# Mutations in a minibinder against a Streptomycetaceae helicase associated domain-containing protein

The target was a helicase associated domain-containing protein from Streptomycetaceae.

Target sequence: MAFRSAVSAPAAAGPEVSHAEKEQRNLATAAQFRAREGHLNVPRKHKETLALPDGTTVEVGLGLFITNSRSHCGDIPAARAARLTELGMRWA

Starting minibinder sequence: MSEEERRDRAFVRRMKALLEAHAGKFSPDDYRELREAIEAVPILADMPRRPRLRIAEKAFEKILRESGGPDTPEGKALAEIRDAIAAA

The predicted pose of the binder on its target:
């Protein structure tokens, strides 16, 4: 396996992903999982690999995102709730 | 029609009427976002009702926080409708 760049501005890149970008990544992985699996029954520990436009990949904690959204369903944005419902999310 | 469905339809009708009464105070984007938040309440029927109403309340709170504050015409309208949702 070829060494991928480990050249780091890692503190800046990691902490500076906006909440909006993080939300979009979470929703994109939910859609990807649903398209592949036909449902949104995601195991809590599941991580979904997402390809970014620059050709790199990130791992997204999709299982935790789904679990937390269900557990805090009154505290999530309306757009998230609507999108997850569209993707087959079971809230109860 | 179930009683919950009847309540949800009455809720949407009432809140949309309130939003429409204040339509001139919102940007087109804000108006659309707020209307969609109200309309999501019956769509999220698998979710318990109180959390569904809370999601709609938070949409109004968000835009109020981003606006010129509760002392502007937009802010007053947002707070009024948010409070009406909370009382539903």
């Amino acid at each position: 396996m070829a060494f991928r760049s480990a050249v780091s501005a890692p503190a800046a890149a990691g902490p500076e992903v906006s909440h909006a970008e993080k939300e979009q990544r979470n929703l994109a992985t939910a859609a990807q999982f649903r398209a592949r699996e036909g449902h949104l029954n995601v195991p809590r520990k599941h991580k979904e690999t997402l390809a970014l436009p620059d050709g790199t990949t990130v791992e997204v904690g999709l299982g935790l995102f789904i679990t937390n959204s269900r557990s805090h369903c009154g505290d999530i944005p309306a757009a998230r709730a609507a999108r997850l419902t569209e993707l087959g999310m079971r809230w109860a | 029609m179930s009683e919950e469905e009847r309540r949800d339809r009455a809720f949407v009708r009432r809140m949309k009427a309130l939003l429409e009464a204040h339509a001139g105070k919102f940007s087109p984007d804000d108006y659309r976002e707020l209307r969609e938040a109200i309309e999501a309440v019956p769509i999220l029927a698998d979710m318990p009702r109180r959390p569904r109403l809370r999601i709609a309340e938070k949409a109004f709170e968000k835009i109020l926080r981003e606006s010129g504050g509760p002392d502007t015409p937009e802010g007053k309208a947002l707070a009024e409708i948010r409070d009406a949702i909370a009382a539903a």

All structures and effects described here were computed, and none has been confirmed by experiment.

## Candidate 1: I43M and M47A

Binder Ile43, in helix 2, grazed target Thr85, while Met47, in the following loop, rested against target Cys73 and Trp91. Together, I43M and M47A lowered predicted affinity, and the complex could not be modelled reliably. Alanine may have left a hydrophobic gap, although the two effects could not be separated.

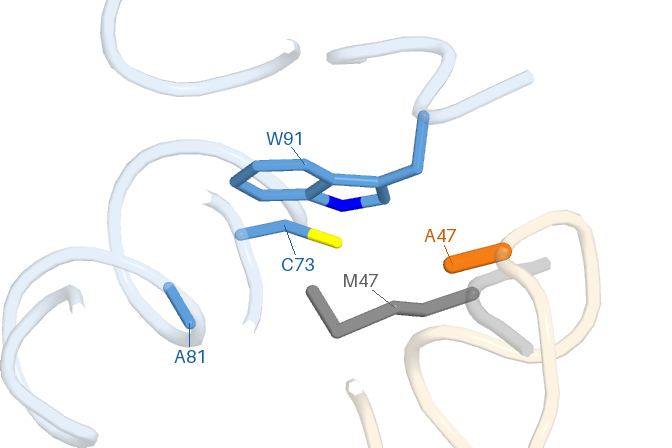
M47A with target Cys73, Ala81 and Trp91, showing the old side chain in gray, the new one in orange and target residues in blue. Throughout, dashed lines are the polar contacts of just the one model drawn; the text counts only contacts that most of the models share.

## Candidate 2: K16L

Lys16, in binder helix 1, had no consistent contact with the target. K16L was predicted to be neutral and was not retained. Leucine made no steady contact either. Binder Asp46 lost its hydrogen bond to the backbone of target Ala92, suggesting that this bond was dispensable.

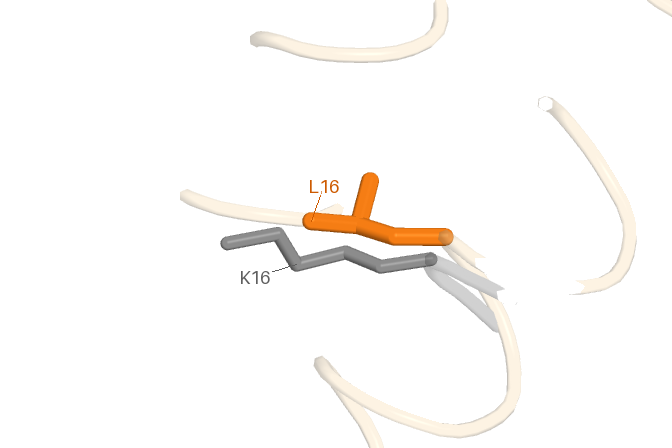
K16L, with no target residue near enough to draw.

## Candidate 3: D46F

Asp46, in the binder loop, lay against target Trp91 and hydrogen-bonded to the backbone of Trp91 and Ala92. With D46F, the modelled interaction became weaker and no dependable binding arrangement emerged. A phenyl ring cannot replace a carboxylate's hydrogen bonds, which may explain the loss.

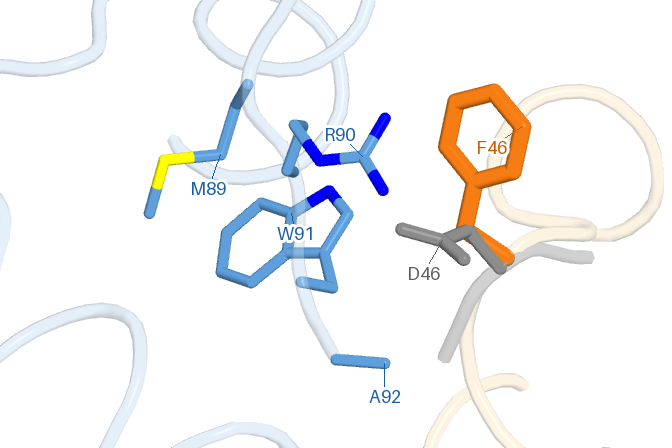
D46F beside target Met89, Arg90, Trp91 and Ala92.

## Candidate 4: M47I

M47I replaced the binder methionine touching target Cys73 and Trp91 with a branched side chain of similar size. The candidate underperformed in silico, and its position on the target was uncertain. Hydrophobicity alone was apparently insufficient at this site.

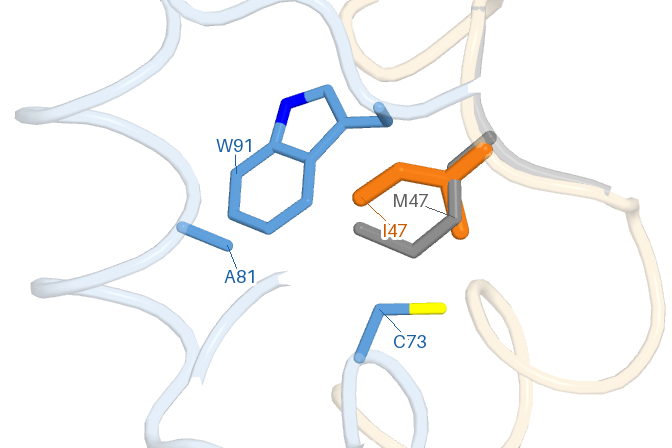
M47I overlaid on the earlier design's pose, with target Cys73, Ala81 and Trp91.

## Candidate 5: M47V

M47V shortened the same binder side chain, which spanned target Cys73 and Trp91. Predicted affinity fell, again without a trustworthy model of the complex. Valine, like isoleucine, branches close to the backbone and probably lacked methionine's flexible reach.

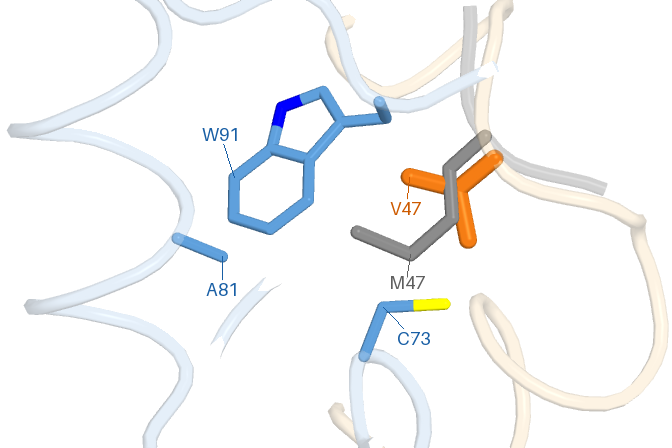
M47V overlaid on the earlier design's pose, with target Cys73, Ala81 and Trp91.

## Candidate 6: D46I

D46I put an aliphatic residue in place of the binder aspartate that bonded to the backbone of target Trp91 and Ala92. It was predicted to be deleterious, and the binder could not be placed with confidence. Two differently shaped nonpolar replacements had now underperformed, pointing to a need for hydrogen bonding here.

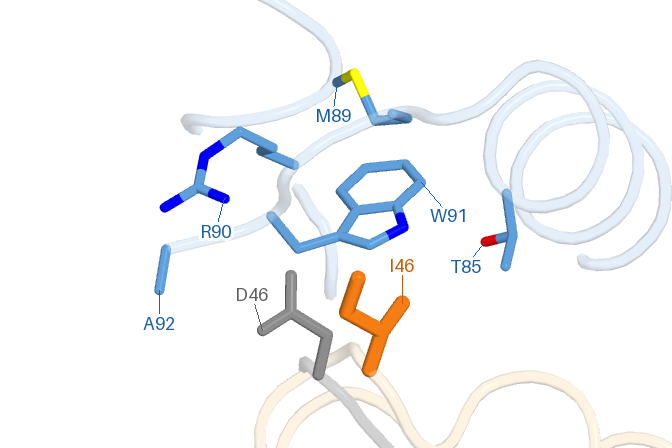
D46I with target Thr85, Met89, Arg90, Trp91 and Ala92.

## Candidate 7: K58E

Lys58, in binder helix 3, leaned on target Asp75 and formed a salt bridge with it. The charge reversal K58E produced a predicted loss and left the binding mode unresolved. Glutamate would be expected to repel the aspartate that lysine had attracted.

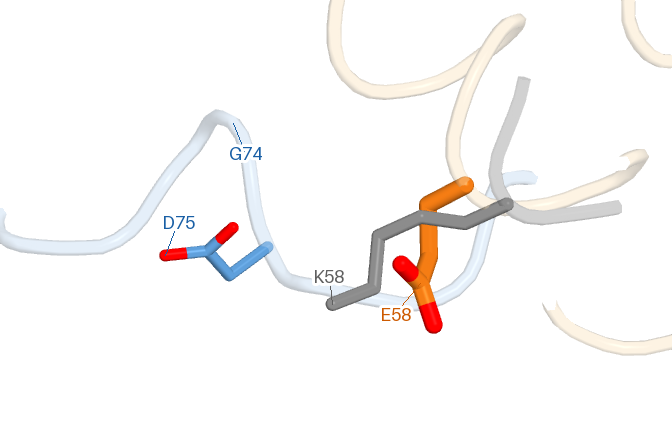
K58E near target Gly74 and Asp75.

## Candidate 8: P51E

Pro51, in binder helix 3, touched only Cys73 on the target. With P51E, predicted affinity rose sharply, and this candidate became the working design. Glu51 kept the Cys73 contact, extended to target Gly74 and hydrogen-bonded to its backbone. Glycine leaves its backbone accessible, and the gain plausibly came from a carboxylate accepting a bond there, which proline's side chain cannot do.

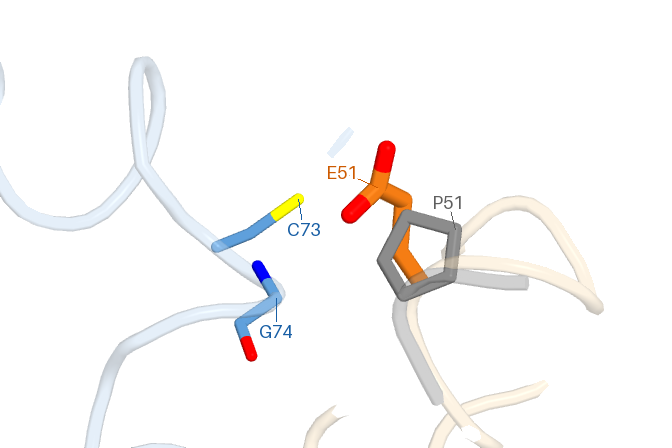
P51E beside target Cys73 and Gly74.

## Candidate 9: I55V

Binder Ile55, in helix 3, covered target Cys73, Gly74 and Ala78. Trimming it with I55V left predicted affinity essentially unchanged, and isoleucine was kept. Val55 lost Cys73 but still touched the other two and formed a backbone-to-backbone hydrogen bond with Gly74. The salt bridge to target Asp75 passed from binder Lys58 to Arg54, so gains and losses may have cancelled.

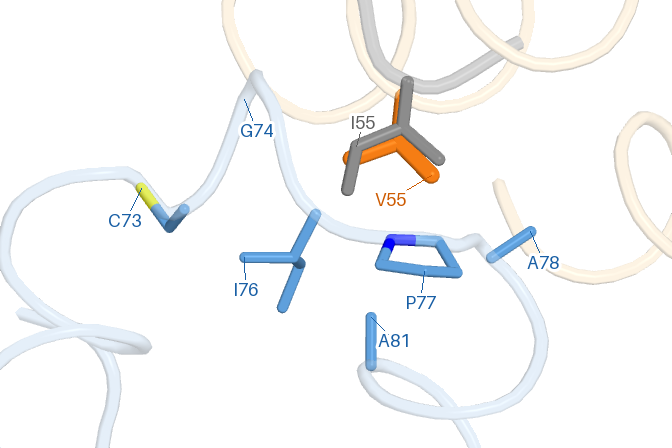
I55V with target Cys73, Gly74, Ile76, Pro77, Ala78 and Ala81.

## Candidate 10: K16L and E57I

Neither Lys16 in binder helix 1 nor Glu57 in helix 3 engaged the target steadily. The combination of K16L and E57I outperformed the working design in silico, and both were carried forward. Neither new residue made a lasting target contact, but binder Arg54 gained a salt bridge to target Asp75. Removing the nearby negative charge at position 57 may have freed the arginine. However, E57I was not tested alone, and K16L had been neutral only in a different background.

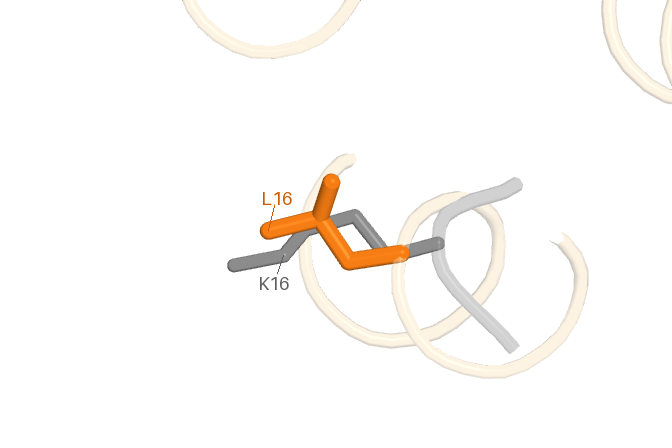
K16L, which has no target residue within drawing range.

## Candidate 11: R54T

Arg54, in binder helix 3, now lay against target Gly74 and paired with Asp75. R54T caused a large predicted loss. Thr54 still touched Gly74, but the salt bridge was gone. The much shorter reach of threonine may have mattered along with the missing charge.

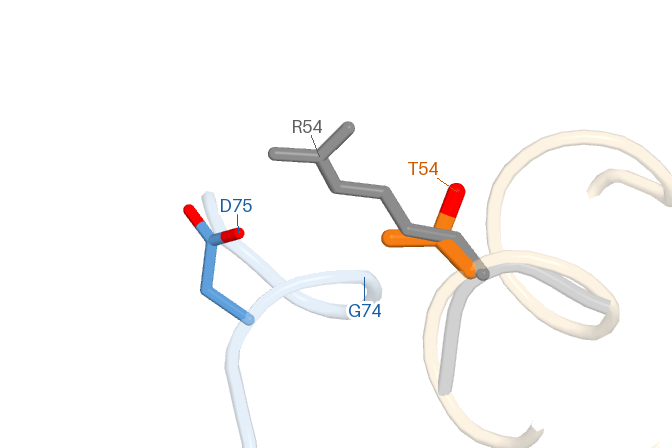
R54T near target Gly74 and Asp75.

## Candidate 12: E51L

Binder Glu51 contacted target Cys73 and Gly74 and bonded to the Gly74 backbone. Under E51L, the modelled interaction became much weaker. Leu51 touched only Gly74, and binder Ile55 also lost Cys73. Binder Arg54 picked up a hydrogen bond to the Gly74 backbone, but this apparently could not replace the glutamate's bond and the lost packing.

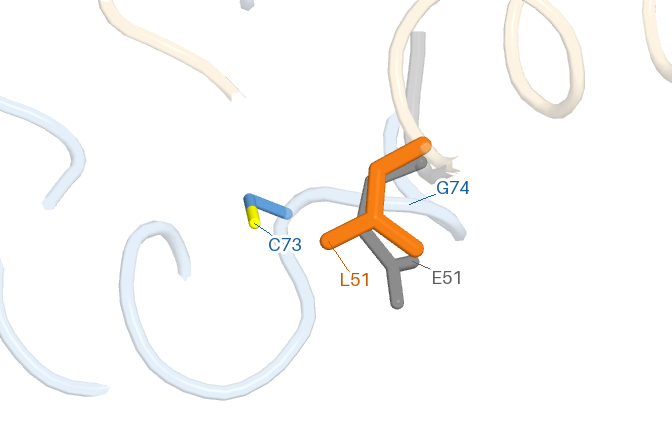
E51L beside target Cys73 and Gly74.

## Candidate 13: P42L

Pro42, in binder helix 2, had no persistent partner on the target. P42L was predicted to be beneficial and entered the working design. Leu42 had no such partner either, so contacts did not explain the gain. Leucine suits helices better than proline does and may have steadied the approach to the binding loop.

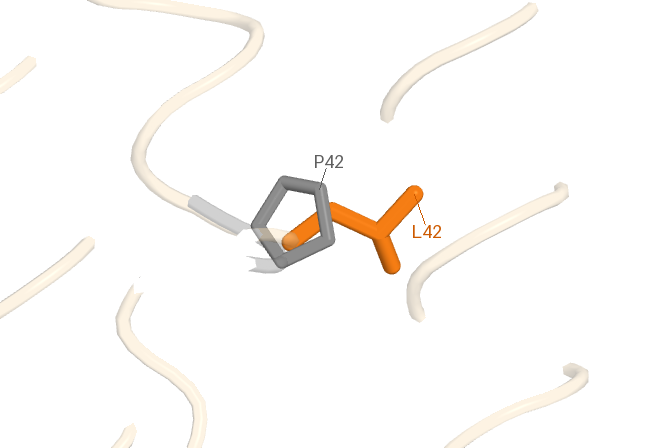
P42L, with no target residue close enough to show.

## Candidate 14: L44V and R54M

Leu44, in the binder loop, sat against target Ala81, while binder Arg54 contacted target Gly74 and paired with Asp75. L44V with R54M made no appreciable predicted difference, and neither was adopted. Val44 kept Ala81, Met54 kept Gly74 without the salt bridge, and binder Ile43 gained a contact with target Ala82. The bridge was therefore not indispensable in this combination. Long, flexible methionine may have stood in for arginine, or the loop changes may have offset a loss.

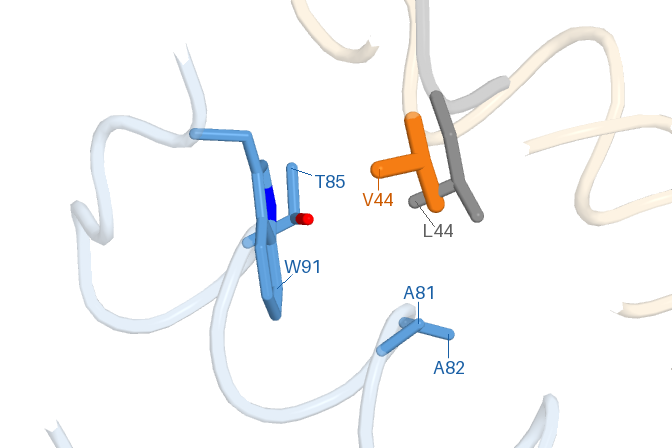
L44V with target Ala81, Ala82, Thr85 and Trp91.

## Candidate 15: M47I

M47I was tried again in the updated working design, where binder Met47 still met target Cys73 and Trp91. Predicted affinity fell steeply. Ile47 touched both residues, so the contacts alone did not account for the drop. A poorer fit of the branched side chain would be consistent with the earlier substitutions here.

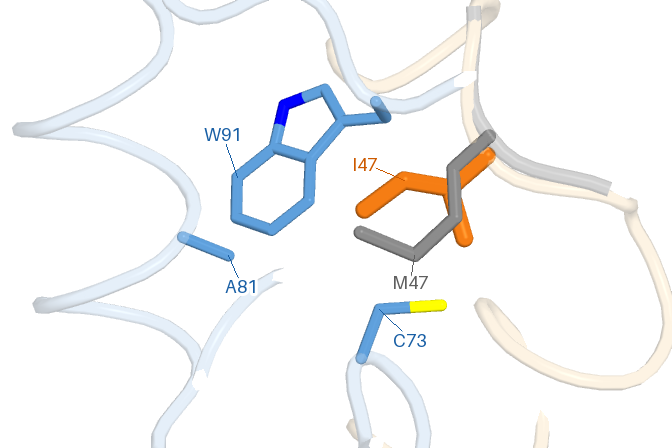
M47I with target Cys73, Ala81 and Trp91.

## Candidate 16: E51T

E51T placed a short polar residue where binder Glu51 touched target Cys73 and bonded to the Gly74 backbone. The result was a large predicted loss. Thr51 reached only Cys73. Elsewhere, binder Ile43 gained a contact with target Thr85, and binder Glu36 lost one with target Ala79. Proline, leucine and threonine all lacked glutamate's bond to Gly74, supporting the inference that it mattered.

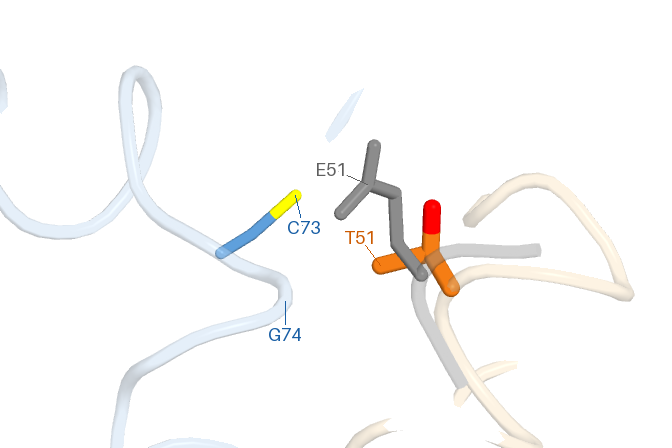
E51T beside target Cys73 and Gly74.

## Candidate 17: E36L

Glu36, in binder helix 2, rested on target Ala79. The modelled interaction grew stronger with E36L, which joined the working design. Leu36 covered both Ala78 and Ala79 on the target helix. Their methyl groups offer nothing to a carboxylate, so a nonpolar side chain was probably the better match.

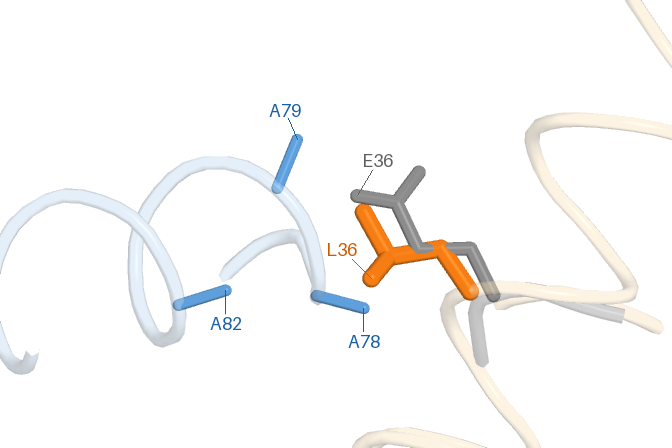
E36L with target Ala78, Ala79 and Ala82.

## Candidate 18: K58Y

K58Y substituted an uncharged aromatic residue for the binder lysine paired with target Asp75. This candidate underperformed in silico by a wide margin. Tyr58 formed no stable contact with the target. Together with K58E, this suggested that the position needed a positive charge able to reach Asp75.

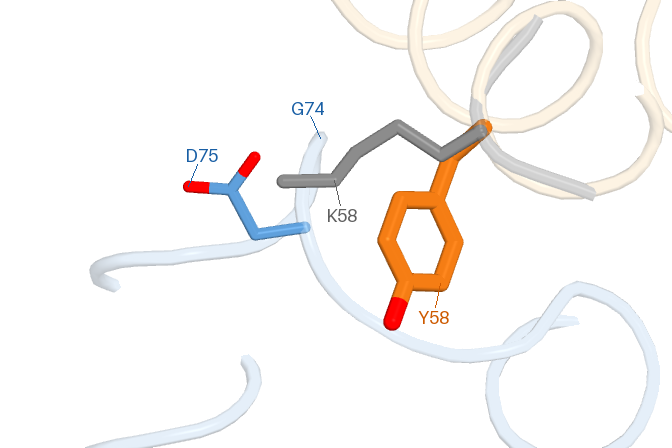
K58Y near target Gly74 and Asp75.

## Candidate 19: R54W

R54W introduced a bulky ring where binder Arg54 touched target Gly74 and paired with Asp75. The mutation was predicted to be strongly deleterious. Trp54 retained Gly74 but not the salt bridge, and binder Leu44 gained a contact with target Thr85. Since methionine had been tolerated alongside L44V, tryptophan's rigid shape may have contributed in addition to the lost charge.

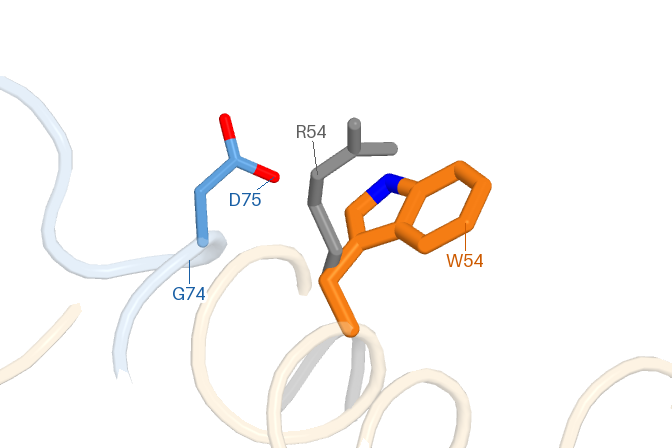
R54W near target Gly74 and Asp75.

## Final design and the target's preferences

The best design was candidate 17, carrying K16L, E36L, P42L, P51E and E57I. It far outperformed the starting design in silico, and its interface was predicted with confidence.

Final sequence: MSEEERRDRAFVRRMLALLEAHAGKFSPDDYRELRLAIEAVLILADMPRRERLRIAIKAFEKILRESGGPDTPEGKALAEIRDAIAAA

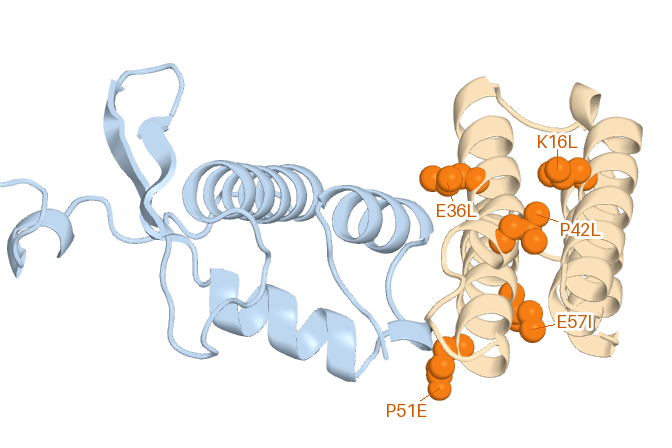
The final complex, with the target in pale blue, the binder in pale orange and side chains differing from the start as orange spheres.

The predictions favored two polar anchors on the target backbone: binder Glu51 bonded to Gly74, and binder Asp46 bonded to Trp91. They also favored positive charge toward target Asp75, supplied by binder Lys58 and Arg54, although methionine could replace the latter when accompanied by L44V.

The preferred nonpolar contacts were an unbranched methionine at binder position 47 against target Cys73 and Trp91, and leucine at 36 over target Ala78 and Ala79. Binder Leu44, on target Ala81, and Ile55, across target Cys73, Gly74 and Ala78, completed the interface. Both tolerated valine, position 44 only having been tested with R54M. Away from the contact surface, the predictions favored leucine over proline at binder position 42, and Leu16 with Ile57 as a pair.

The binder substitutions disfavored by the predictions were nonpolar residues at 46, isoleucine or valine at 47, proline, leucine or threonine at 51, threonine or tryptophan at 54, and glutamate or tyrosine at 58.